Ranking minibinder variants against a Leuconostoc DUF1934 protein

The target is a DUF1934 domain-containing protein from Leuconostoc.

Target sequence: MPDTEKKIVMIRLKTTVKQNDDTETFEFNIGGELLIKQHAIFLRYTEIIADQSPTQVLFKFEKDAVRLHRVGDSTTKLTFALAQRLPAYYQTPAGQMQLMTDTKMMTVDVDLTQTQGTLALSYQLYAHDTIVGEYDIQLQFADKSSKLN

Starting binder: MKEISTLEELRPLAEEVLARLRAAAESGSEEAERAYRELARTARETEDPDELFYVIAFYAIRFQ

The predicted pose of the binder on its target:
């Protein structure tokens, strides 16, 4: 078998952001790729928002961690591990800001035989010692020929 | 990549977020327009780099 197996998937993503008593929810249905490597599973897709450069999004699923890498006009790198406060980065060519995540809930279920999976994730983001916001990510993916609800 | 924390270093990051907020405001988001004005004012007026750092972080992740 090749070292990397690639599957075309459909992705349903619901992101909820809570900042200063404001709550906003963003939902996306988008095509993407599941990449299966010896030590990790990657989910990648491109976000296209009107009047903005495309953003390349990569989720890396590891045994006890999830990493999120977003690359557009700027780069965001987040690492999530349950009950851990970990560095997060917002990067530009001029340099980077280091933030912190604090992961409150993280559940990952991946079925490679059925080419489907879910991520449920809740975390807080900190600028130094000050809470920036609270975030919830609900992600589902399935083989492109499958039906998502 | 160099970690940044001074006002001069943070202003280019503020410009990245302002561009995203402008795009969202032009698409009709009143929330993005208010956010744009707050970040633009803060980037112009603040003498406190921690305030600018916080406001950049606040809006950088909110309007992805």
């Amino acid at each position: 078998m090749p070292d990397t197996e690639k599957k075309i998937v459909m992705i349903r993503l619901k992101t909820t952001v809570k900042q200063n008593d404001d709550t906003e929810t963003f939902e996306f249905n988008i095509g993407g790729e599941l990449l299966i490597k010896q030590h990790a599973i990657f989910l990648r897709y491109t976000e296209i928002i009107a009047d903005q450069s495309p953003t390349q999004v990569l989720f890396k699923f590891e045994k006890d961690a999830v990493r999120l890498h977003r690359v557009g006009d700027s780069t965001t790198k987040l690492t999530f591990a349950l009950a851990q406060r970990l560095p997060a980065y917002y990067q530009t060519p001029a340099g980077q800001m280091q933030l912190m995540t604090d992961t409150k809930m993280m559940t990952v279920d991946v079925d490679l035989t059925q080419t489907q999976g879910t991520l449920a994730l809740s975390y807080q983001l900190y600028a130094h010692d000050t809470i920036v916001g609270e975030y919830d990510i609900q992600l589902q993916f399935a083989d492109k020929s499958s039906k998502l609800n | 990549m160099k970690e940044i924390s001074t006002l001069e270093e943070l202003r280019p990051l503020a410009e990245e977020v302002l561009a995203r907020l402008r795009a969202a405001a032009e698409s009709g988001s009143e929330e993005a327009e208010r956010a744009y004005r707050e970040l633009a004012r803060t980037a112009r007026e603040t003498e406190d780099p921690d305030e600018l750092f916080y406001v950049i972080a606040f809006y950088a992740i909110r309007f992805q």

Every structure and outcome here is computed, and nothing is measured.

The modeled complex suggests that R62N greatly loosens binding compared with the starting design, our first incumbent. The binder's Arg62, in helix 3, rests against target Gln19 and forms a salt bridge with target Glu24. Asparagine is shorter and uncharged, which probably explains why the variant has no reliable placement. Arg62 stays.

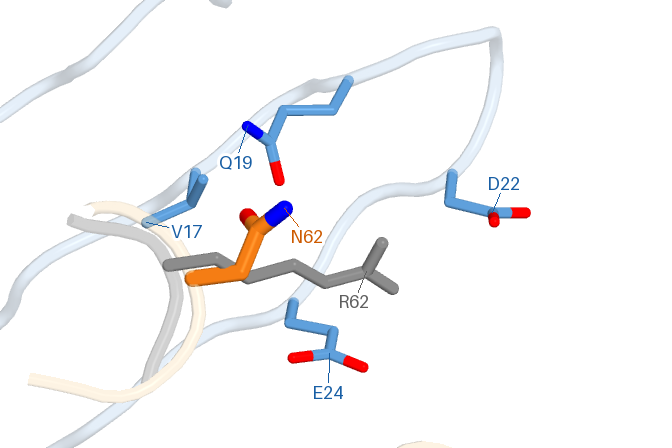
R62N laid onto the incumbent's pose, with the old side chain gray, the new one orange, and target Gln19, Asp22 and Glu24 blue. In every panel, a dashed line is a polar contact in that particular model; the text follows the consensus of the predictions, so the two can differ.

The I61R variant is predicted to engage the target far less strongly than the incumbent. Ile61, also in helix 3, sits against target Leu125 and Tyr135. With arginine the binding mode becomes uncertain, plausibly because a charge is costly to bury in that hydrophobic patch, so the change is dropped.

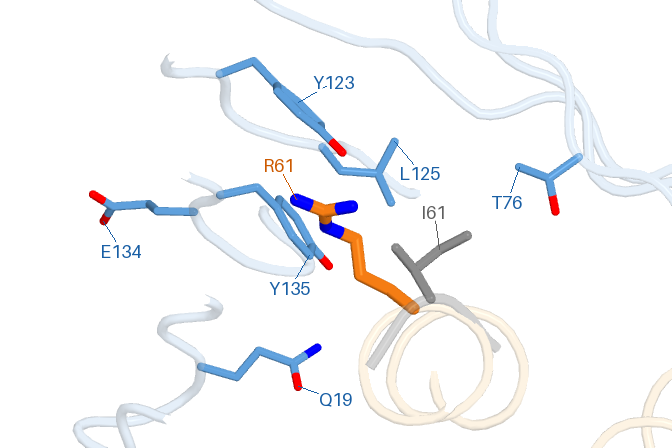
I61R laid onto the incumbent's pose, near target Thr76, Leu125 and Tyr135.

F53L, in helix 3, has a roughly neutral influence on predicted binding. Phe53 touches target Met97, Leu99, Ala127 and His128, and leucine keeps only Met97 and Ala127. The binder shifts, losing the backbone hydrogen bond from its Ile4 to target Gln96, among other contacts, while its Leu13, Asp50 and Ala57 reach target Gln96, His128 and Met97, respectively. Gains and losses appear to cancel, and Phe53 stays.

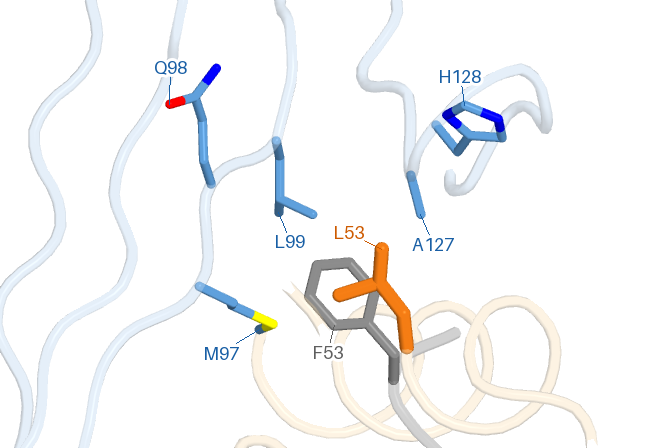
F53L beside target Met97, Leu99, Ala127 and His128.

There is reason to expect that M1W+Y54W makes binding much weaker. Met1, in the binder's N-terminal loop, lies on target Gln91, Gly95 and Gln96, while Tyr54 in helix 3 meets target Thr130 and Val132. The variant cannot be placed with confidence and is set aside. Tryptophan's bulk may be responsible, but this pair alone cannot show at which position.

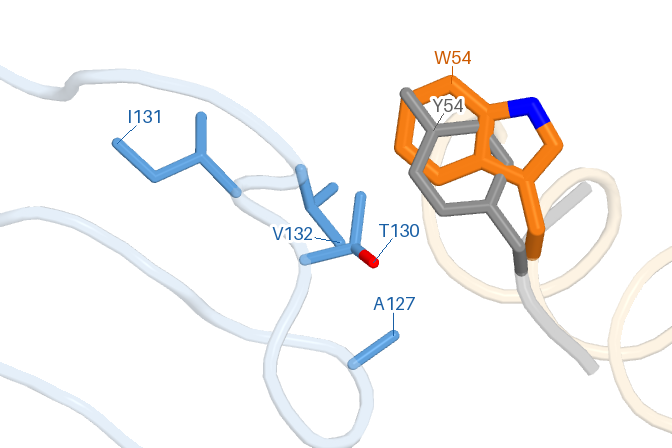
Y54W laid onto the incumbent's pose, near target Thr130, Ile131 and Val132.

Following F53Q, the binder is predicted to bind more weakly. Phe53's contacts around target Met97 and Leu99 give way to an ill-defined complex. Since leucine is tolerated here, the position seems to need hydrophobic character more than an aromatic ring. The incumbent is unchanged.

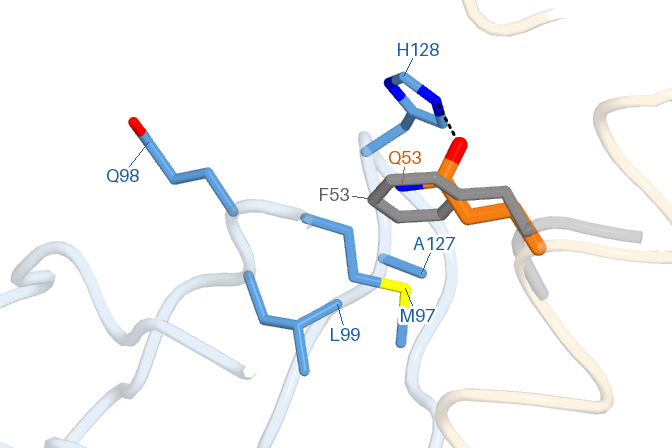
F53Q beside target Met97, Leu99, Ala127 and His128.

With L13W+S27N in place, the binder falls far below the incumbent in the predictions. Both positions are in helix 1: Leu13 nestles against target Tyr90, Thr92 and Met97, whereas Ser27 only grazes target Asp51. No dependable arrangement emerges, and neither change is kept. Crowding by tryptophan is a reasonable guess, though the two are not tested separately.

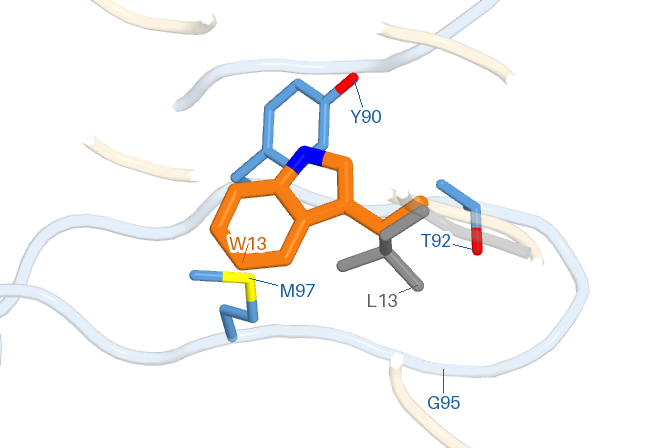
L13W laid onto the incumbent's pose, near target Tyr90, Thr92 and Met97.

Modeling suggests that R62Y loosens binding sharply relative to the incumbent. Arginine's contacts with target Gln19 and Glu24 again give way to an uncertain complex. A large neutral side chain fares poorly just as a small one does, which points to a need for positive charge near target Asp22 and Glu24. Arg62 is retained.

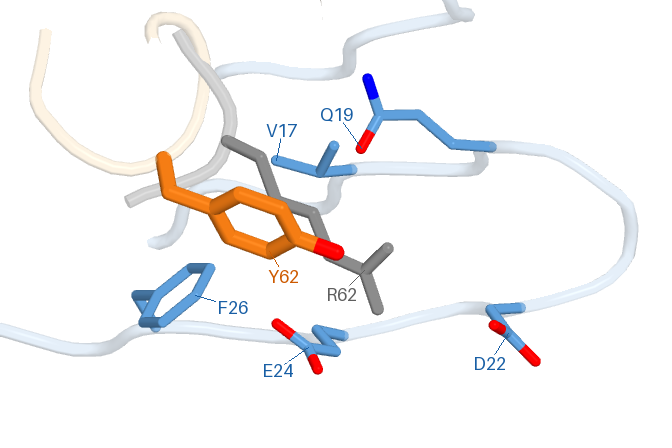
R62Y laid onto the incumbent's pose, near target Gln19, Asp22 and Glu24.

The L10K variant is expected to engage the target much less strongly than the incumbent. Leu10, in helix 1, touches target Met97, and with lysine there is no trustworthy pose. A charge probably suits that nonpolar contact poorly and might also disturb the binder's own packing. Leu10 stays.

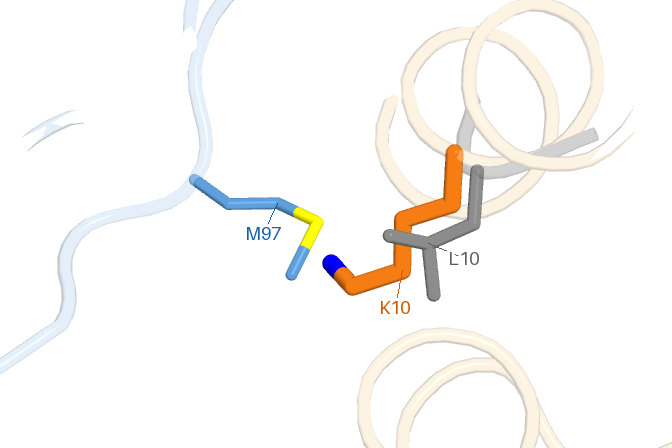
L10K laid onto the incumbent's pose, near target Met97.

E16F, in helix 1, favors binding in the prediction. Glu16 sits close to target Asp73, another negative charge. Phenylalanine instead lies against the target loop residues Asp73, Ser74 and Pro93, along with Thr92. Relieving repulsion while adding a broad contact surface likely outweighs the lost contact between binder Leu10 and target Met97. This variant becomes the incumbent.

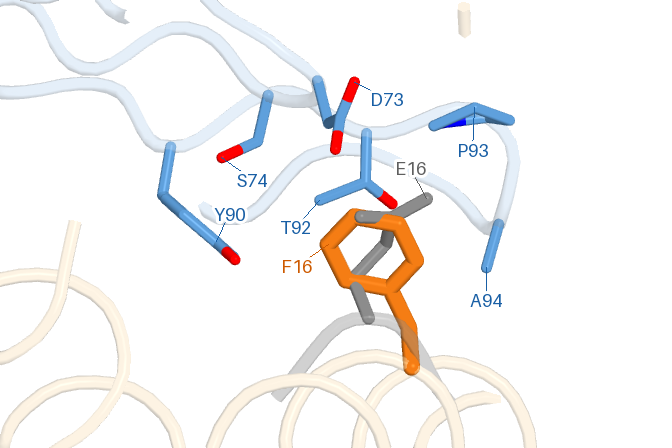
E16F beside target Asp73, Ser74, Thr92 and Pro93.

There is reason to expect that adding I61M makes binding stronger. In the incumbent, Ile61 contacts target Thr76 and Leu125. Methionine keeps Leu125 and reaches target Tyr90 and Leu99, perhaps because its flexible, unbranched chain fits the patch without bringing in a charge as arginine does. Binder Arg20 and Arg62 also gain hydrogen bonds to target Ser74 and Gln19, respectively. I61M is carried forward.

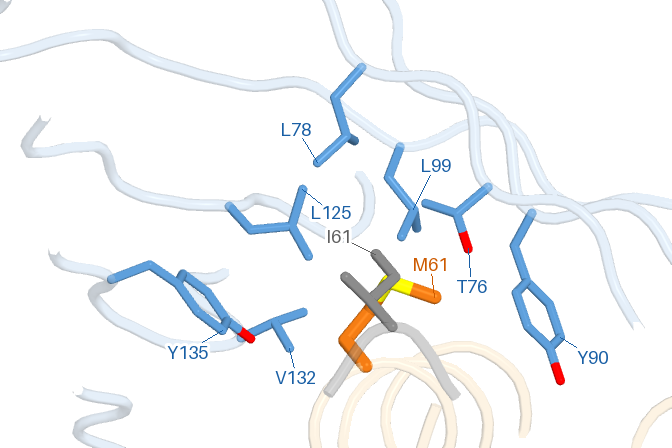
I61M among target Thr76, Tyr90, Leu99 and Leu125.

Following I4V, the binder is predicted to bind more strongly. Ile4, in the N-terminal loop, has no consistent target contact in the incumbent. In the variant, Val4 and Lys2 both form main-chain hydrogen bonds with the backbone of target Gln96, a pairing also seen in the starting design, and binder Gln64 hydrogen-bonds to target Arg70. The smaller side chain may help the loop settle along the target strand. I4V joins the incumbent.

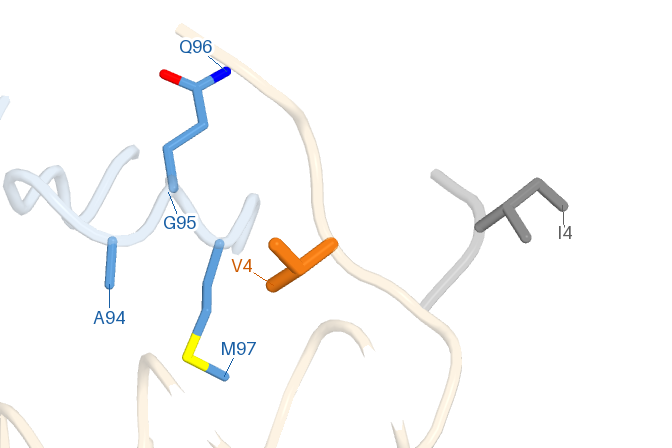
I4V, with the old binder laid onto the new pose, near target Gly95, Gln96 and Met97.

With Y54W in place, the binder about matches the incumbent in predicted binding. Tyr54 leans on target Thr130 and Val132. Tryptophan keeps Thr130 and trades Val132 for a hydrogen bond to the backbone of target Ile131, while binder Gln64 loses its bond to target Arg70. Tyr54 stays. This tolerance casts suspicion on M1W in the earlier pair, although the rest of the binder has changed since then.

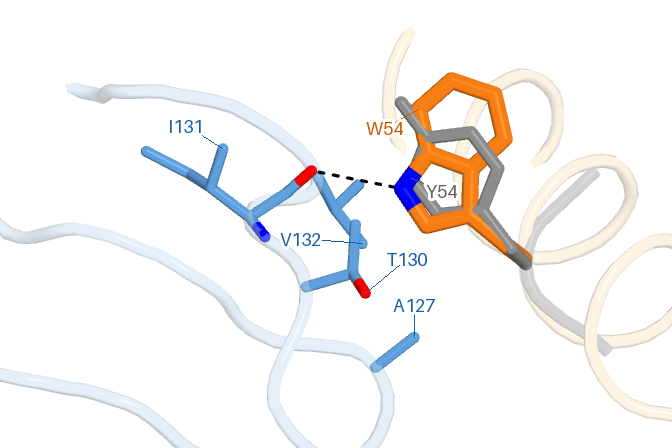
Y54W beside target Thr130, Ile131 and Val132.

The modeled complex suggests that K2R+D50E leaves binding essentially unchanged. Binder position 2 holds target Gln96 through its backbone, which arginine does just as lysine does. In helix 3, Asp50 only brushes target His128, and the longer glutamate forms a hydrogen bond to it. That bond brings no evident benefit, and neither change is adopted.

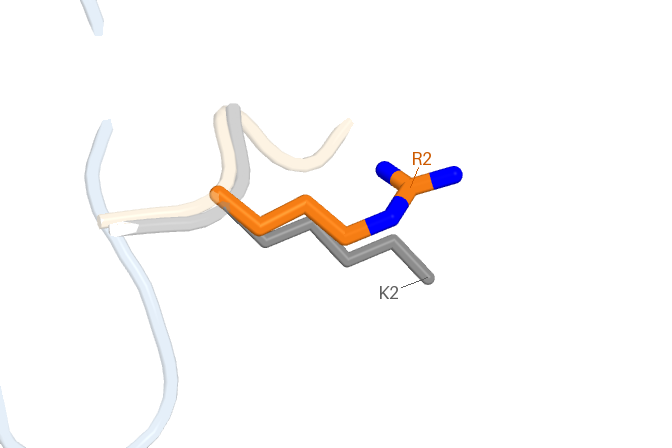
K2R, with no target residue close enough to be drawn.

The F58E variant is predicted to engage the target less strongly than the incumbent. Phe58, in helix 3, lies against target Gln19 and Asn20, and its backbone hydrogen-bonds to Gln19. Glutamate keeps the Gln19 interactions and hydrogen-bonds to Asn20, while binder Leu13 and Met61 pick up target Tyr90 and Thr76. These contacts do not explain the decline, though losing the ring's surface or stripping water from a charge might. Phe58 remains.

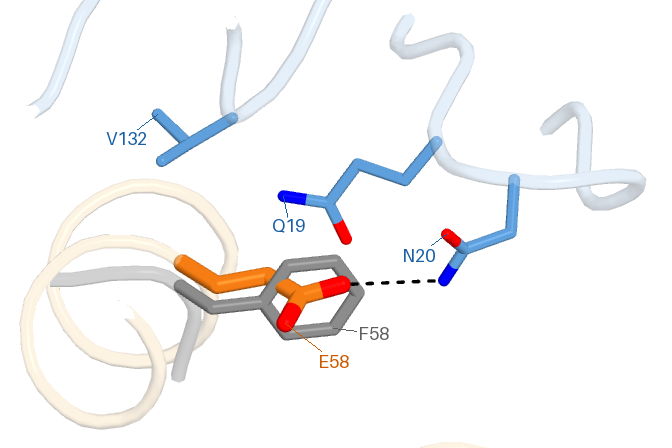
F58E beside target Gln19, Asn20 and Val132.

L13V+E31S, in helices 1 and 2, favors predicted binding. Leu13 contacts target Thr92 and Met97, whereas the smaller valine meets target Ala94. Glu31 faces the like charges of target Asp22 and Glu24, and serine replaces that likely repulsion with a hydrogen bond to Glu24. Binder Val4 also gains contact with target Gly95, while binder Arg62 loses its salt bridge to Glu24. Either change could account for the gain, and both are carried forward.

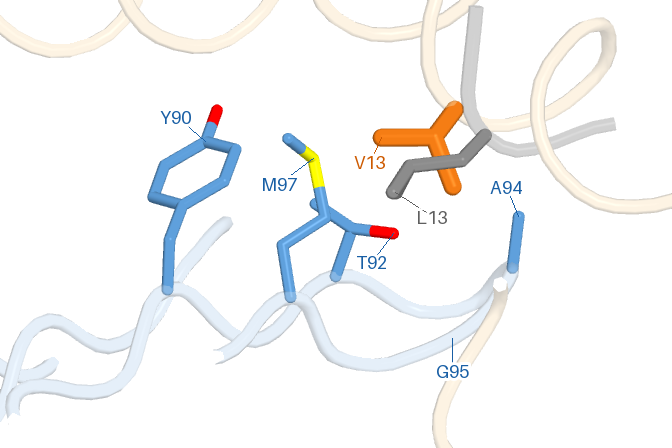
L13V beside target Thr92, Ala94 and Met97.

There is reason to expect that D50H makes binding neither stronger nor weaker. Histidine rests against target His128, which Asp50 hardly reaches. As with glutamate here, closer contact with this target loop seems to add little, so Asp50 stays.

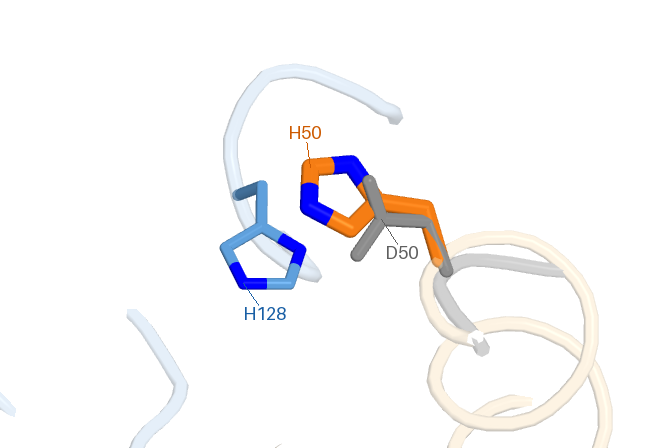
D50H beside target His128.

The best design overall is I4V+L13V+E16F+E31S+I61M, which ranks far above the start and has a confidently predicted interface.

Its sequence: MKEVSTLEELRPVAEFVLARLRAAAESGSESAERAYRELARTARETEDPDELFYVIAFYAMRFQ

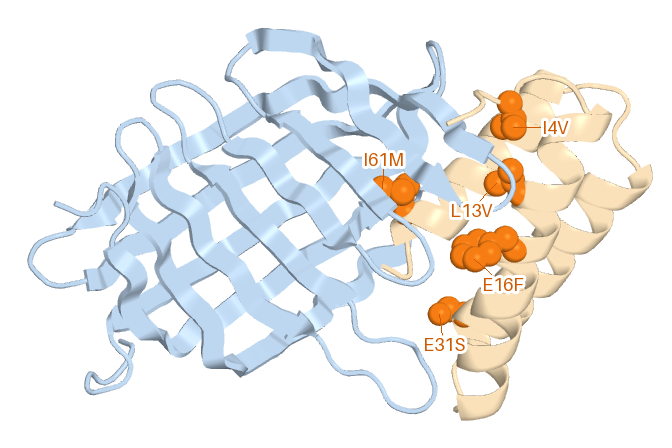
The whole final complex, with the target pale blue, the binder pale orange and the side chains that differ from the start as orange spheres.

The predictions favor a binder that covers the target's hydrophobic strand surface at Tyr90, Met97, Leu99 and Leu125 with nonpolar side chains. In the best design, these are Leu10 and Val17 from helix 1 and Phe53, Ile56, Ala57, Ala60 and Met61 from helix 3. Methionine is preferred to isoleucine at 61, and either phenylalanine or leucine serves at 53. Around that core, they favor phenylalanine at 16 and 58, accept tyrosine or tryptophan at 54, and prefer valine at 4, in a loop whose backbone pairs with target Gln96.

Near the target's acidic Asp22 and Glu24, the predictions favor binder Arg62, which forms a salt bridge with Asp22 in the best design, and a neutral Ser31, tested only together with Val13. They argue against glutamate at 16 or 58, positive charge at 10 or 61, glutamine at 53 and neutral replacements at 62. Tryptophan at 1 or 13 is suspect, though only on the evidence of paired changes, and added contact from position 50 brings no predicted gain.